# Mutation trials of a nanobody against a (2Fe-2S)-binding protein

Target, the (2Fe-2S)-binding protein of Sphingobacteriales bacterium UPWRP_1: MDYNWVKIAGSLPEGKELIARNTVAQLLVQGKRLYLANFDGGYYAGDARCPHAGGAMDKGWLNEKGQIVCPLHRFCFNLETGQNTDGEGFSVQTYPIRQLPDGFYIGFPVRKWWFW

Starting nanobody (the binder, numbered sequentially): QVQLVESGGGSVQAGGSLRLSCAASGNTSGISVMGWFRQAPGKEREGVAALDTSTGETYYADSVKGRFTVSLDNAKNTVYLQMNSLKPEDTALYYCAAGQTVLILKSGLIFSEGYWGQGTQVTVSA

Here is the predicted structure of the unmutated complex.
Amino acid sequence: MDYNWVKIAGSLPEGKELIARNTVAQLLVQGKRLYLANFDGGYYAGDARCPHAGGAMDKGWLNEKGQIVCPLHRFCFNLETGQNTDGEGFSVQTYPIRQLPDGFYIGFPVRKWWFW
Amino acid sequence: QVQLVESGGGSVQAGGSLRLSCAASGNTSGISVMGWFRQAPGKEREGVAALDTSTGETYYADSVKGRFTVSLDNAKNTVYLQMNSLKPEDTALYYCAAGQTVLILKSGLIFSEGYWGQGTQVTVSA
Repeated sequence: MDYNWVKIAGSLPEGKELIARNTVAQLLVQGKRLYLANFDGGYYAGDARCPHAGGAMDKGWLNEKGQIVCPLHRFCFNLETGQNTDGEGFSVQTYPIRQLPDGFYIGFPVRKWWFW
Repeated sequence: QVQLVESGGGSVQAGGSLRLSCAASGNTSGISVMGWFRQAPGKEREGVAALDTSTGETYYADSVKGRFTVSLDNAKNTVYLQMNSLKPEDTALYYCAAGQTVLILKSGLIFSEGYWGQGTQVTVSA
């Protein structure tokens, strides 16, 4: 899958993390409201709007299984796939995070249009 | 390119108020967030408040919630920071910033590479 990569932060001093481990932060990128999660040093992002009832995922938290918990009704979602883990059919769109020497980037899927 | 010019800084006693202004000029088409950062002597720069320029949604560091208000005047391309109930710990050089992304933490905001003003000093005496 092709991605448009957008820089969300510059490089950090050795030993520093962009957000504290096992926390969720709000991320605003080009008008999109997103969550950013750090689970044991891995970075994960997704849409802030919970698919169930519009709860604010970016104000949620991580449970011990490393799932993001929507604060409205406490539905849990897998950080990699965005799939609800409570047996419901809901999912949230997720976006990859890359750490490069110059900083951190988020990837948005690219829709290719070609006429040849 | 974007130029940002801050104004409105000064000295005030604790409990007082100040209003900072930041006028933006140049090609602002790539700007989706404007905000305020501050740096006290010997400390790292920290994010204070931010505003989504398309929706008007606002974001604040926990240390200033309820006391500071960020707003935008689109007609003047000017963002404001109304600072009420000022405390000595608010003493800092305050910078206007503009860009495409912001990360909002309880401890403050992180702004990606963007445009920065030169800063305006705010001093709050006990």

All structures and outcomes below were computed, and none rests on a binding measurement.

Trial 1. The mutations p.Thr101His + p.Ile104Thr altered CDR3 of the starting sequence, which had no reliable placement on the target and hence no assignable contacts. The variant underperformed in silico. It too lacked a dependable placement, leaving the result unexplained.

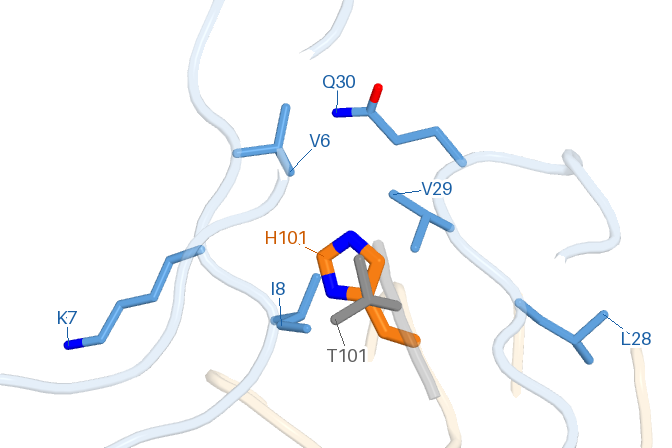
Binder p.Thr101His near target Ile8, Val29 and Gln30, with the old side chain gray, the new one orange and target residues blue. These views use one predicted model apiece and draw its polar contacts as dashes; the description keeps to bonds found in a majority of the models.

Trial 2. Again on the unplaced starting sequence, p.Asp52Pro + p.Ile104Val removed a CDR2 charge and shortened a CDR3 side chain. In silico, this pair underperformed the parent sequence. The binding mode stayed uncertain, so contacts offered no explanation.

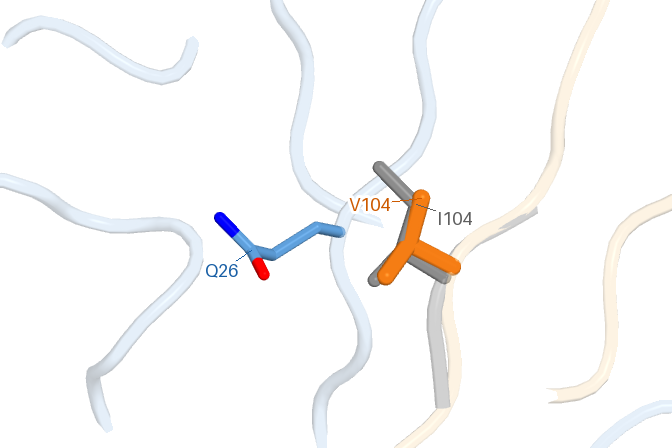
Binder p.Ile104Val beside target Gln26.

Trial 3. The mutations p.Leu103Ile + p.Ser112Thr introduced β-branching at two CDR3 positions whose contacts were still undefined. The variant outperformed in silico and became the parent sequence. A credible complex emerged: binder Ile103 rested against target Leu18 and Leu36, while binder Thr112 touched target Ala9 and hydrogen-bonded to the Ile8 backbone. β-Branched residues favor extended backbones and may have helped CDR3 align with the target's strands, although neither mutation was isolated.

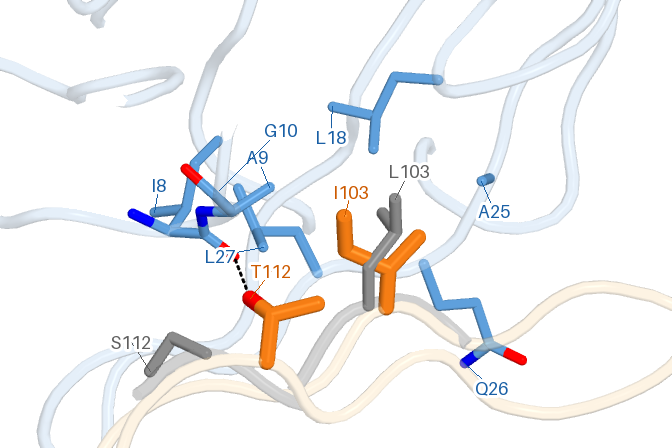
Binder p.Leu103Ile + p.Ser112Thr among target Ile8, Ala9, Leu18 and Leu27.

Trial 4. In p.Ile104Pro, proline replaced a binder residue that contacted target Gln26 and Leu28 and shared a main-chain hydrogen bond with Gln26. The variant underperformed by a wide margin in silico. It could no longer be placed reliably, probably because proline lacks an amide hydrogen and suits strand pairing poorly.

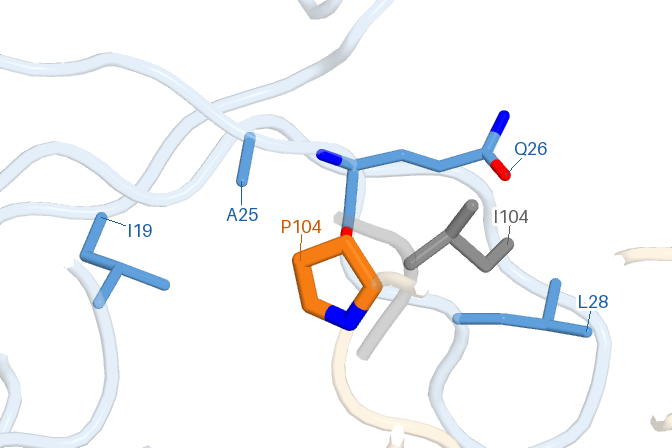
Binder p.Ile104Pro near target Ala25, Gln26 and Leu28.

Trial 5. The single mutation p.Ile104Thr put a smaller, polar side chain at the same contact with target Gln26 and Leu28. It underperformed the parent sequence in silico, and the placement became uncertain. Threonine retains both β-branching and the backbone amide, suggesting that isoleucine's nonpolar bulk also mattered.

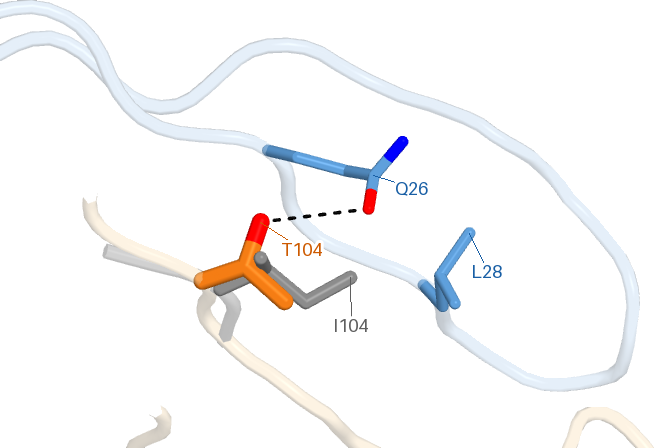
Binder p.Ile104Thr beside target Gln26 and Leu28.

Trial 6. The combination p.Thr101Glu + p.Val102Ile + p.Glu113Asn changed three CDR3 contacts. Binder Thr101 had touched target Ile8, binder Val102 had lain against target Leu28 and paired with its backbone, and binder Glu113 had formed a salt bridge with target Lys7. Together they underperformed in silico, yielding no trustworthy complex. A charge beside nonpolar Ile8 or the removal of the salt bridge could have contributed.

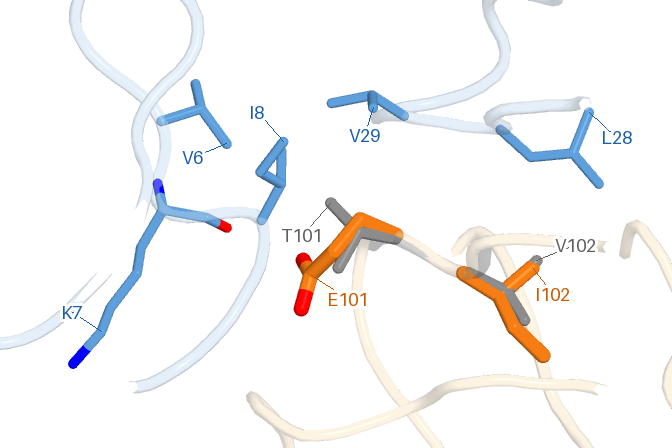
Binder p.Thr101Glu + p.Val102Ile near target Ile8, Leu28 and Val29.

Trial 7. With p.Ile110Leu + p.Gly114Gln, the changes fell on binder Ile110, which grazed target Leu18, and binder Gly114, which had no persistent partner. The variant underperformed in silico and lost its defined placement. Such sparse contacts did not explain this, though an altered CDR3 conformation might.

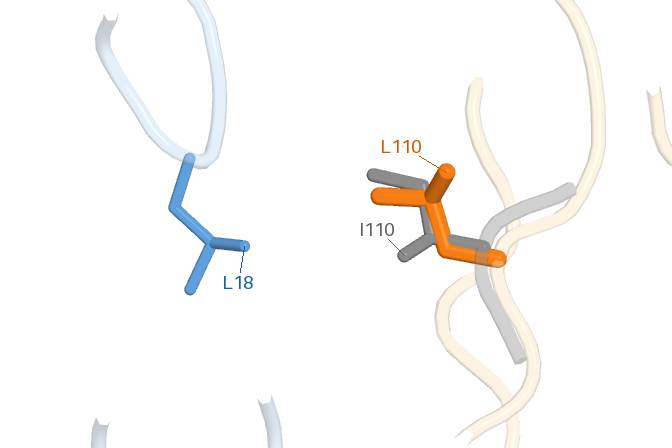
Binder p.Ile110Leu beside target Leu18.

Trial 8. The mutation p.Ile103Val removed one carbon from the binder side chain lying against target Leu18 and Leu36. The shorter variant underperformed in silico. Binder Val103 touched target Leu27 instead, and binder Ser32 in CDR1 lost its hydrogen bond to the target Gly31 backbone. Valine was apparently too short to span this hydrophobic patch.

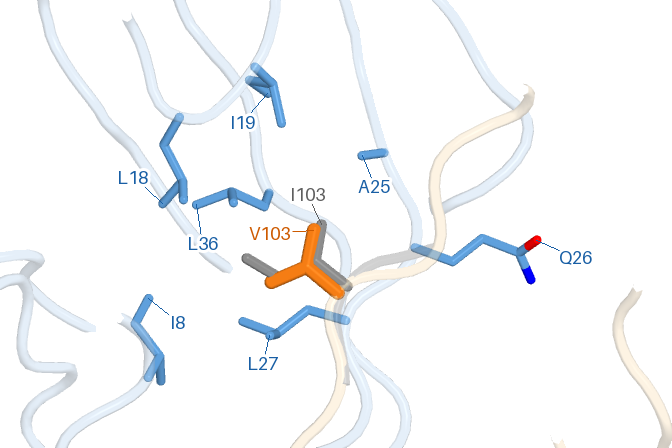
Binder p.Ile103Val among target Leu18, Leu27 and Leu36.

Trial 9. In p.Thr101Ile, a larger, nonpolar residue replaced the binder threonine touching target Ile8. Relative to the parent sequence, it underperformed in silico. Binder Ile101 reached target Val29 as well as Ile8, and binder Glu57 gained a salt bridge to target Lys59. However, binder Gln100 lost its hydrogen bond to target Gln30, and binder Glu113 lost contact with target Lys7. The extra bulk may have displaced these neighbors.

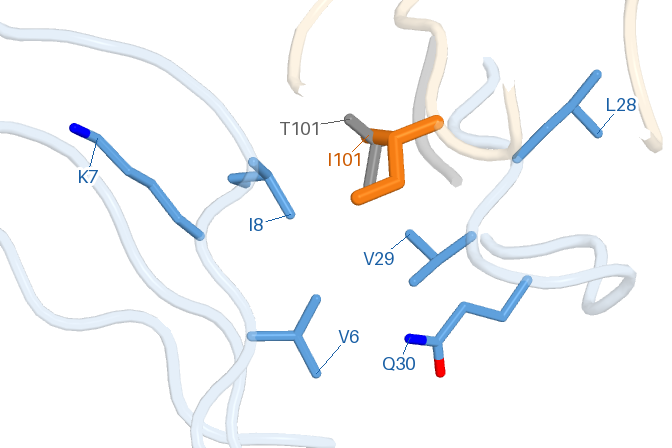
Binder p.Thr101Ile near target Lys7, Ile8, Val29 and Gln30.

Trial 10. The set p.Asp52Met + p.Ile103Leu + p.Glu113Met replaced the binder residues that, respectively, brushed target Leu28, met Leu18 and Leu36, and bridged to Lys7. It underperformed heavily in silico, and no reliable complex remained. Restoring binder Leu103, present in the unplaced starting sequence, was a plausible cause, although two charges were removed with it.

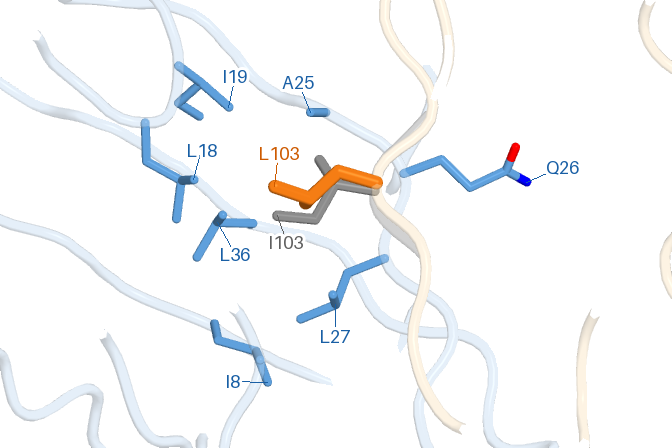
Binder p.Ile103Leu among target Leu18, Leu27 and Leu36.

Trial 11. The pair p.Ser54Thr + p.Ile104Arg changed a CDR2 serine with no steady partner and the binder isoleucine against target Gln26 and Leu28. In silico, it greatly underperformed the parent sequence. The placement was again undefined. A long, charged arginine probably suited the surface beside Leu28 poorly, consistent with the earlier result for threonine there.

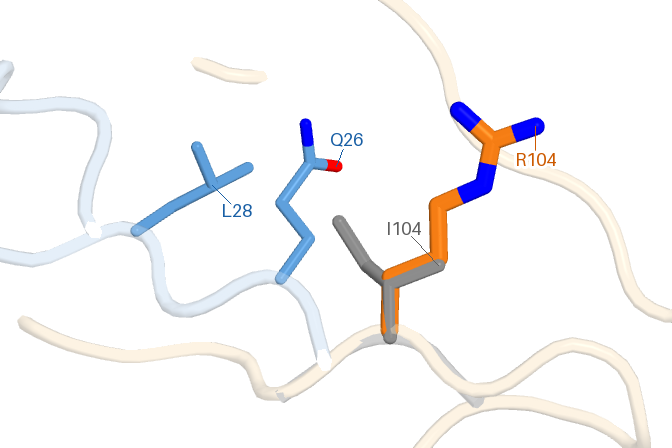
Binder p.Ile104Arg beside target Gln26 and Leu28.

Trial 12. The mutations p.Ser54Glu + p.Val102Leu altered that same CDR2 serine and the binder valine paired with target Leu28. The variant outperformed by a large margin in silico and was carried forward. Binder Leu102 kept both backbone and side-chain contact with Leu28, binder Glu54 found no lasting partner, and binder Thr112 lost its hydrogen bond to target Ile8. Leucine may have covered Leu28 better, but the contacts did not account for so large a gain.

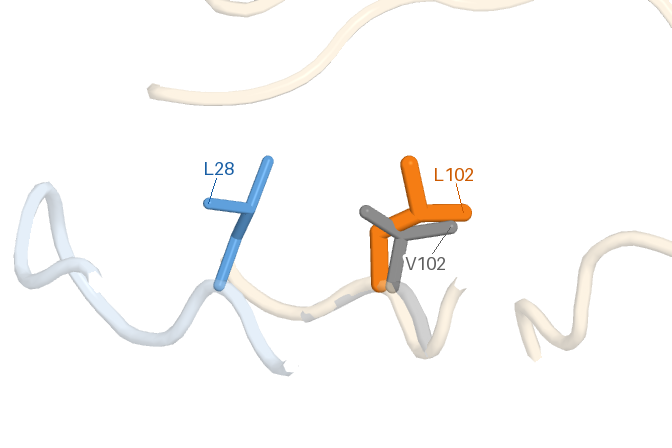
Binder p.Val102Leu beside target Leu28.

Trial 13. The mutation p.Asp52Ser neutralized a CDR2 residue in marginal contact with target Leu28. It outperformed in silico, giving a new parent sequence. Binder Ser52 remained at the edge of Leu28, while binder Glu54 now touched target Gly31. Removing a carboxylate near both a leucine and another acidic residue may have let CDR2 settle closer.

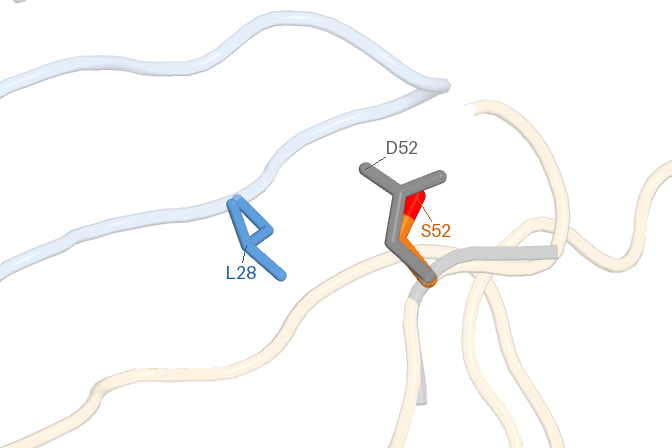
Binder p.Asp52Ser beside target Leu28.

Trial 14. In p.Lys106Pro + p.Phe111Met + p.Thr112Ala, the first two CDR3 residues had no stable target contact, while binder Thr112 by then hydrogen-bonded to the target Gly10 backbone. The combination outperformed the parent sequence in silico and replaced it. Binder Ala112 nestled against target Lys7, Ile8 and Ala9, and binder Ile103 additionally reached Ile8. Binder Ile104 lost contact with target Leu28, and the binder Glu113 salt bridge disappeared. A closer fit of alanine or loop stiffening by proline could have outweighed these losses.

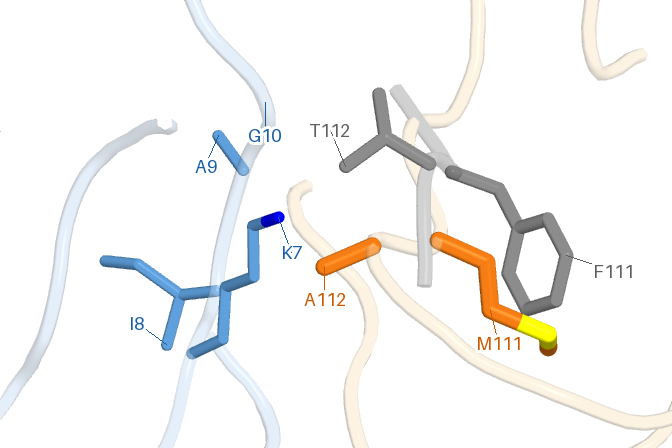
Binder p.Thr112Ala + p.Phe111Met near target Lys7, Ile8, Ala9 and Gly10.

Trial 15. The set p.Ser32Thr + p.Thr101Tyr + p.Ile103Ser replaced binder Ser32 (against target Gln30 and hydrogen-bonded to Gly31), binder Thr101 (against target Ile8 and Val29) and binder Ile103 (against target Ile8, Leu18 and Leu36). It underperformed severely in silico. Binder Thr32 kept only the Gln30 contact. Binder Tyr101 met target Val6, Val29 and Gln30, hydrogen-bonding to the last, and binder Ser103 hydrogen-bonded to the target Ile8 backbone. These polar gains probably could not repay the lost hydrophobic burial.

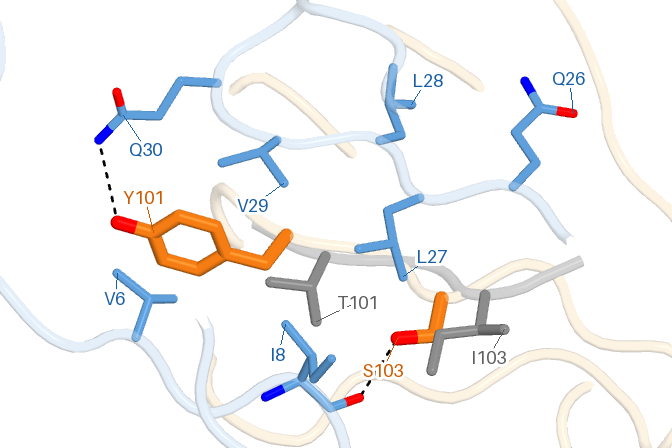
Binder p.Thr101Tyr + p.Ile103Ser near target Val6, Ile8, Val29 and Gln30.

Trial 16. The pair p.Leu102Gly + p.Ile103Leu removed the binder side chain covering target Leu28 and reshaped the one against target Ile8, Leu18 and Leu36. This variant substantially underperformed in silico and could not be placed with confidence. Glycine's flexibility and the loss of β-branching may both have disrupted strand pairing.

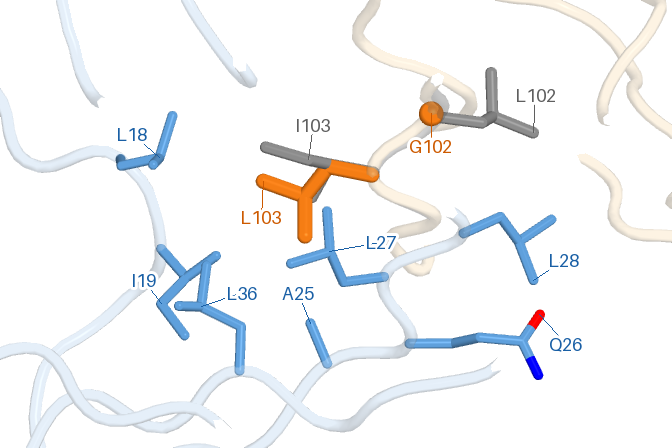
Binder p.Leu102Gly + p.Ile103Leu near target Leu18, Leu28 and Leu36.

The best design came from trial 14. It had a confidently modelled interface and far outperformed the start in silico, carrying p.Asp52Ser + p.Ser54Glu + p.Val102Leu + p.Leu103Ile + p.Lys106Pro + p.Phe111Met + p.Ser112Ala.

Final sequence: QVQLVESGGGSVQAGGSLRLSCAASGNTSGISVMGWFRQAPGKEREGVAALSTETGETYYADSVKGRFTVSLDNAKNTVYLQMNSLKPEDTALYYCAAGQTLIILPSGLIMAEGYWGQGTQVTVSA

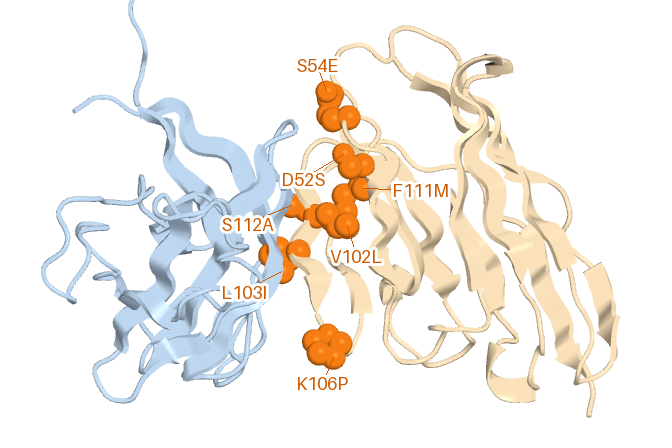
The whole final complex, with the target pale blue, the binder pale orange and side chains differing from the start as orange spheres.

Overall, the predictions favored an extended CDR3 in which binder Gln100, Leu102 and Ile104 paired through their backbones with target Gln30, Leu28 and Gln26. The preferred binder side chains were a modestly sized threonine at 101, leucine at 102, and isoleucine at 104 and at 103, where it spanned target Ile8, Leu18 and Leu36. A small alanine at binder 112 fitted against target residues 7–9, and neutral serine was preferred to aspartate at binder 52. Around this core, binder Val33 and Tyr59 flanked target Leu28, binder Leu105 met target Ile19, binder Ser32 hydrogen-bonded to target Gly31, and binder Glu57 formed a salt bridge with target Arg33.

The predictions disfavored proline or threonine at binder 104, valine at 103 and isoleucine at 101, each tested alone. Arginine at 104, leucine or serine at 103, glycine at 102 and other larger residues at 101 also accompanied poorer results, though only in combination with other mutations.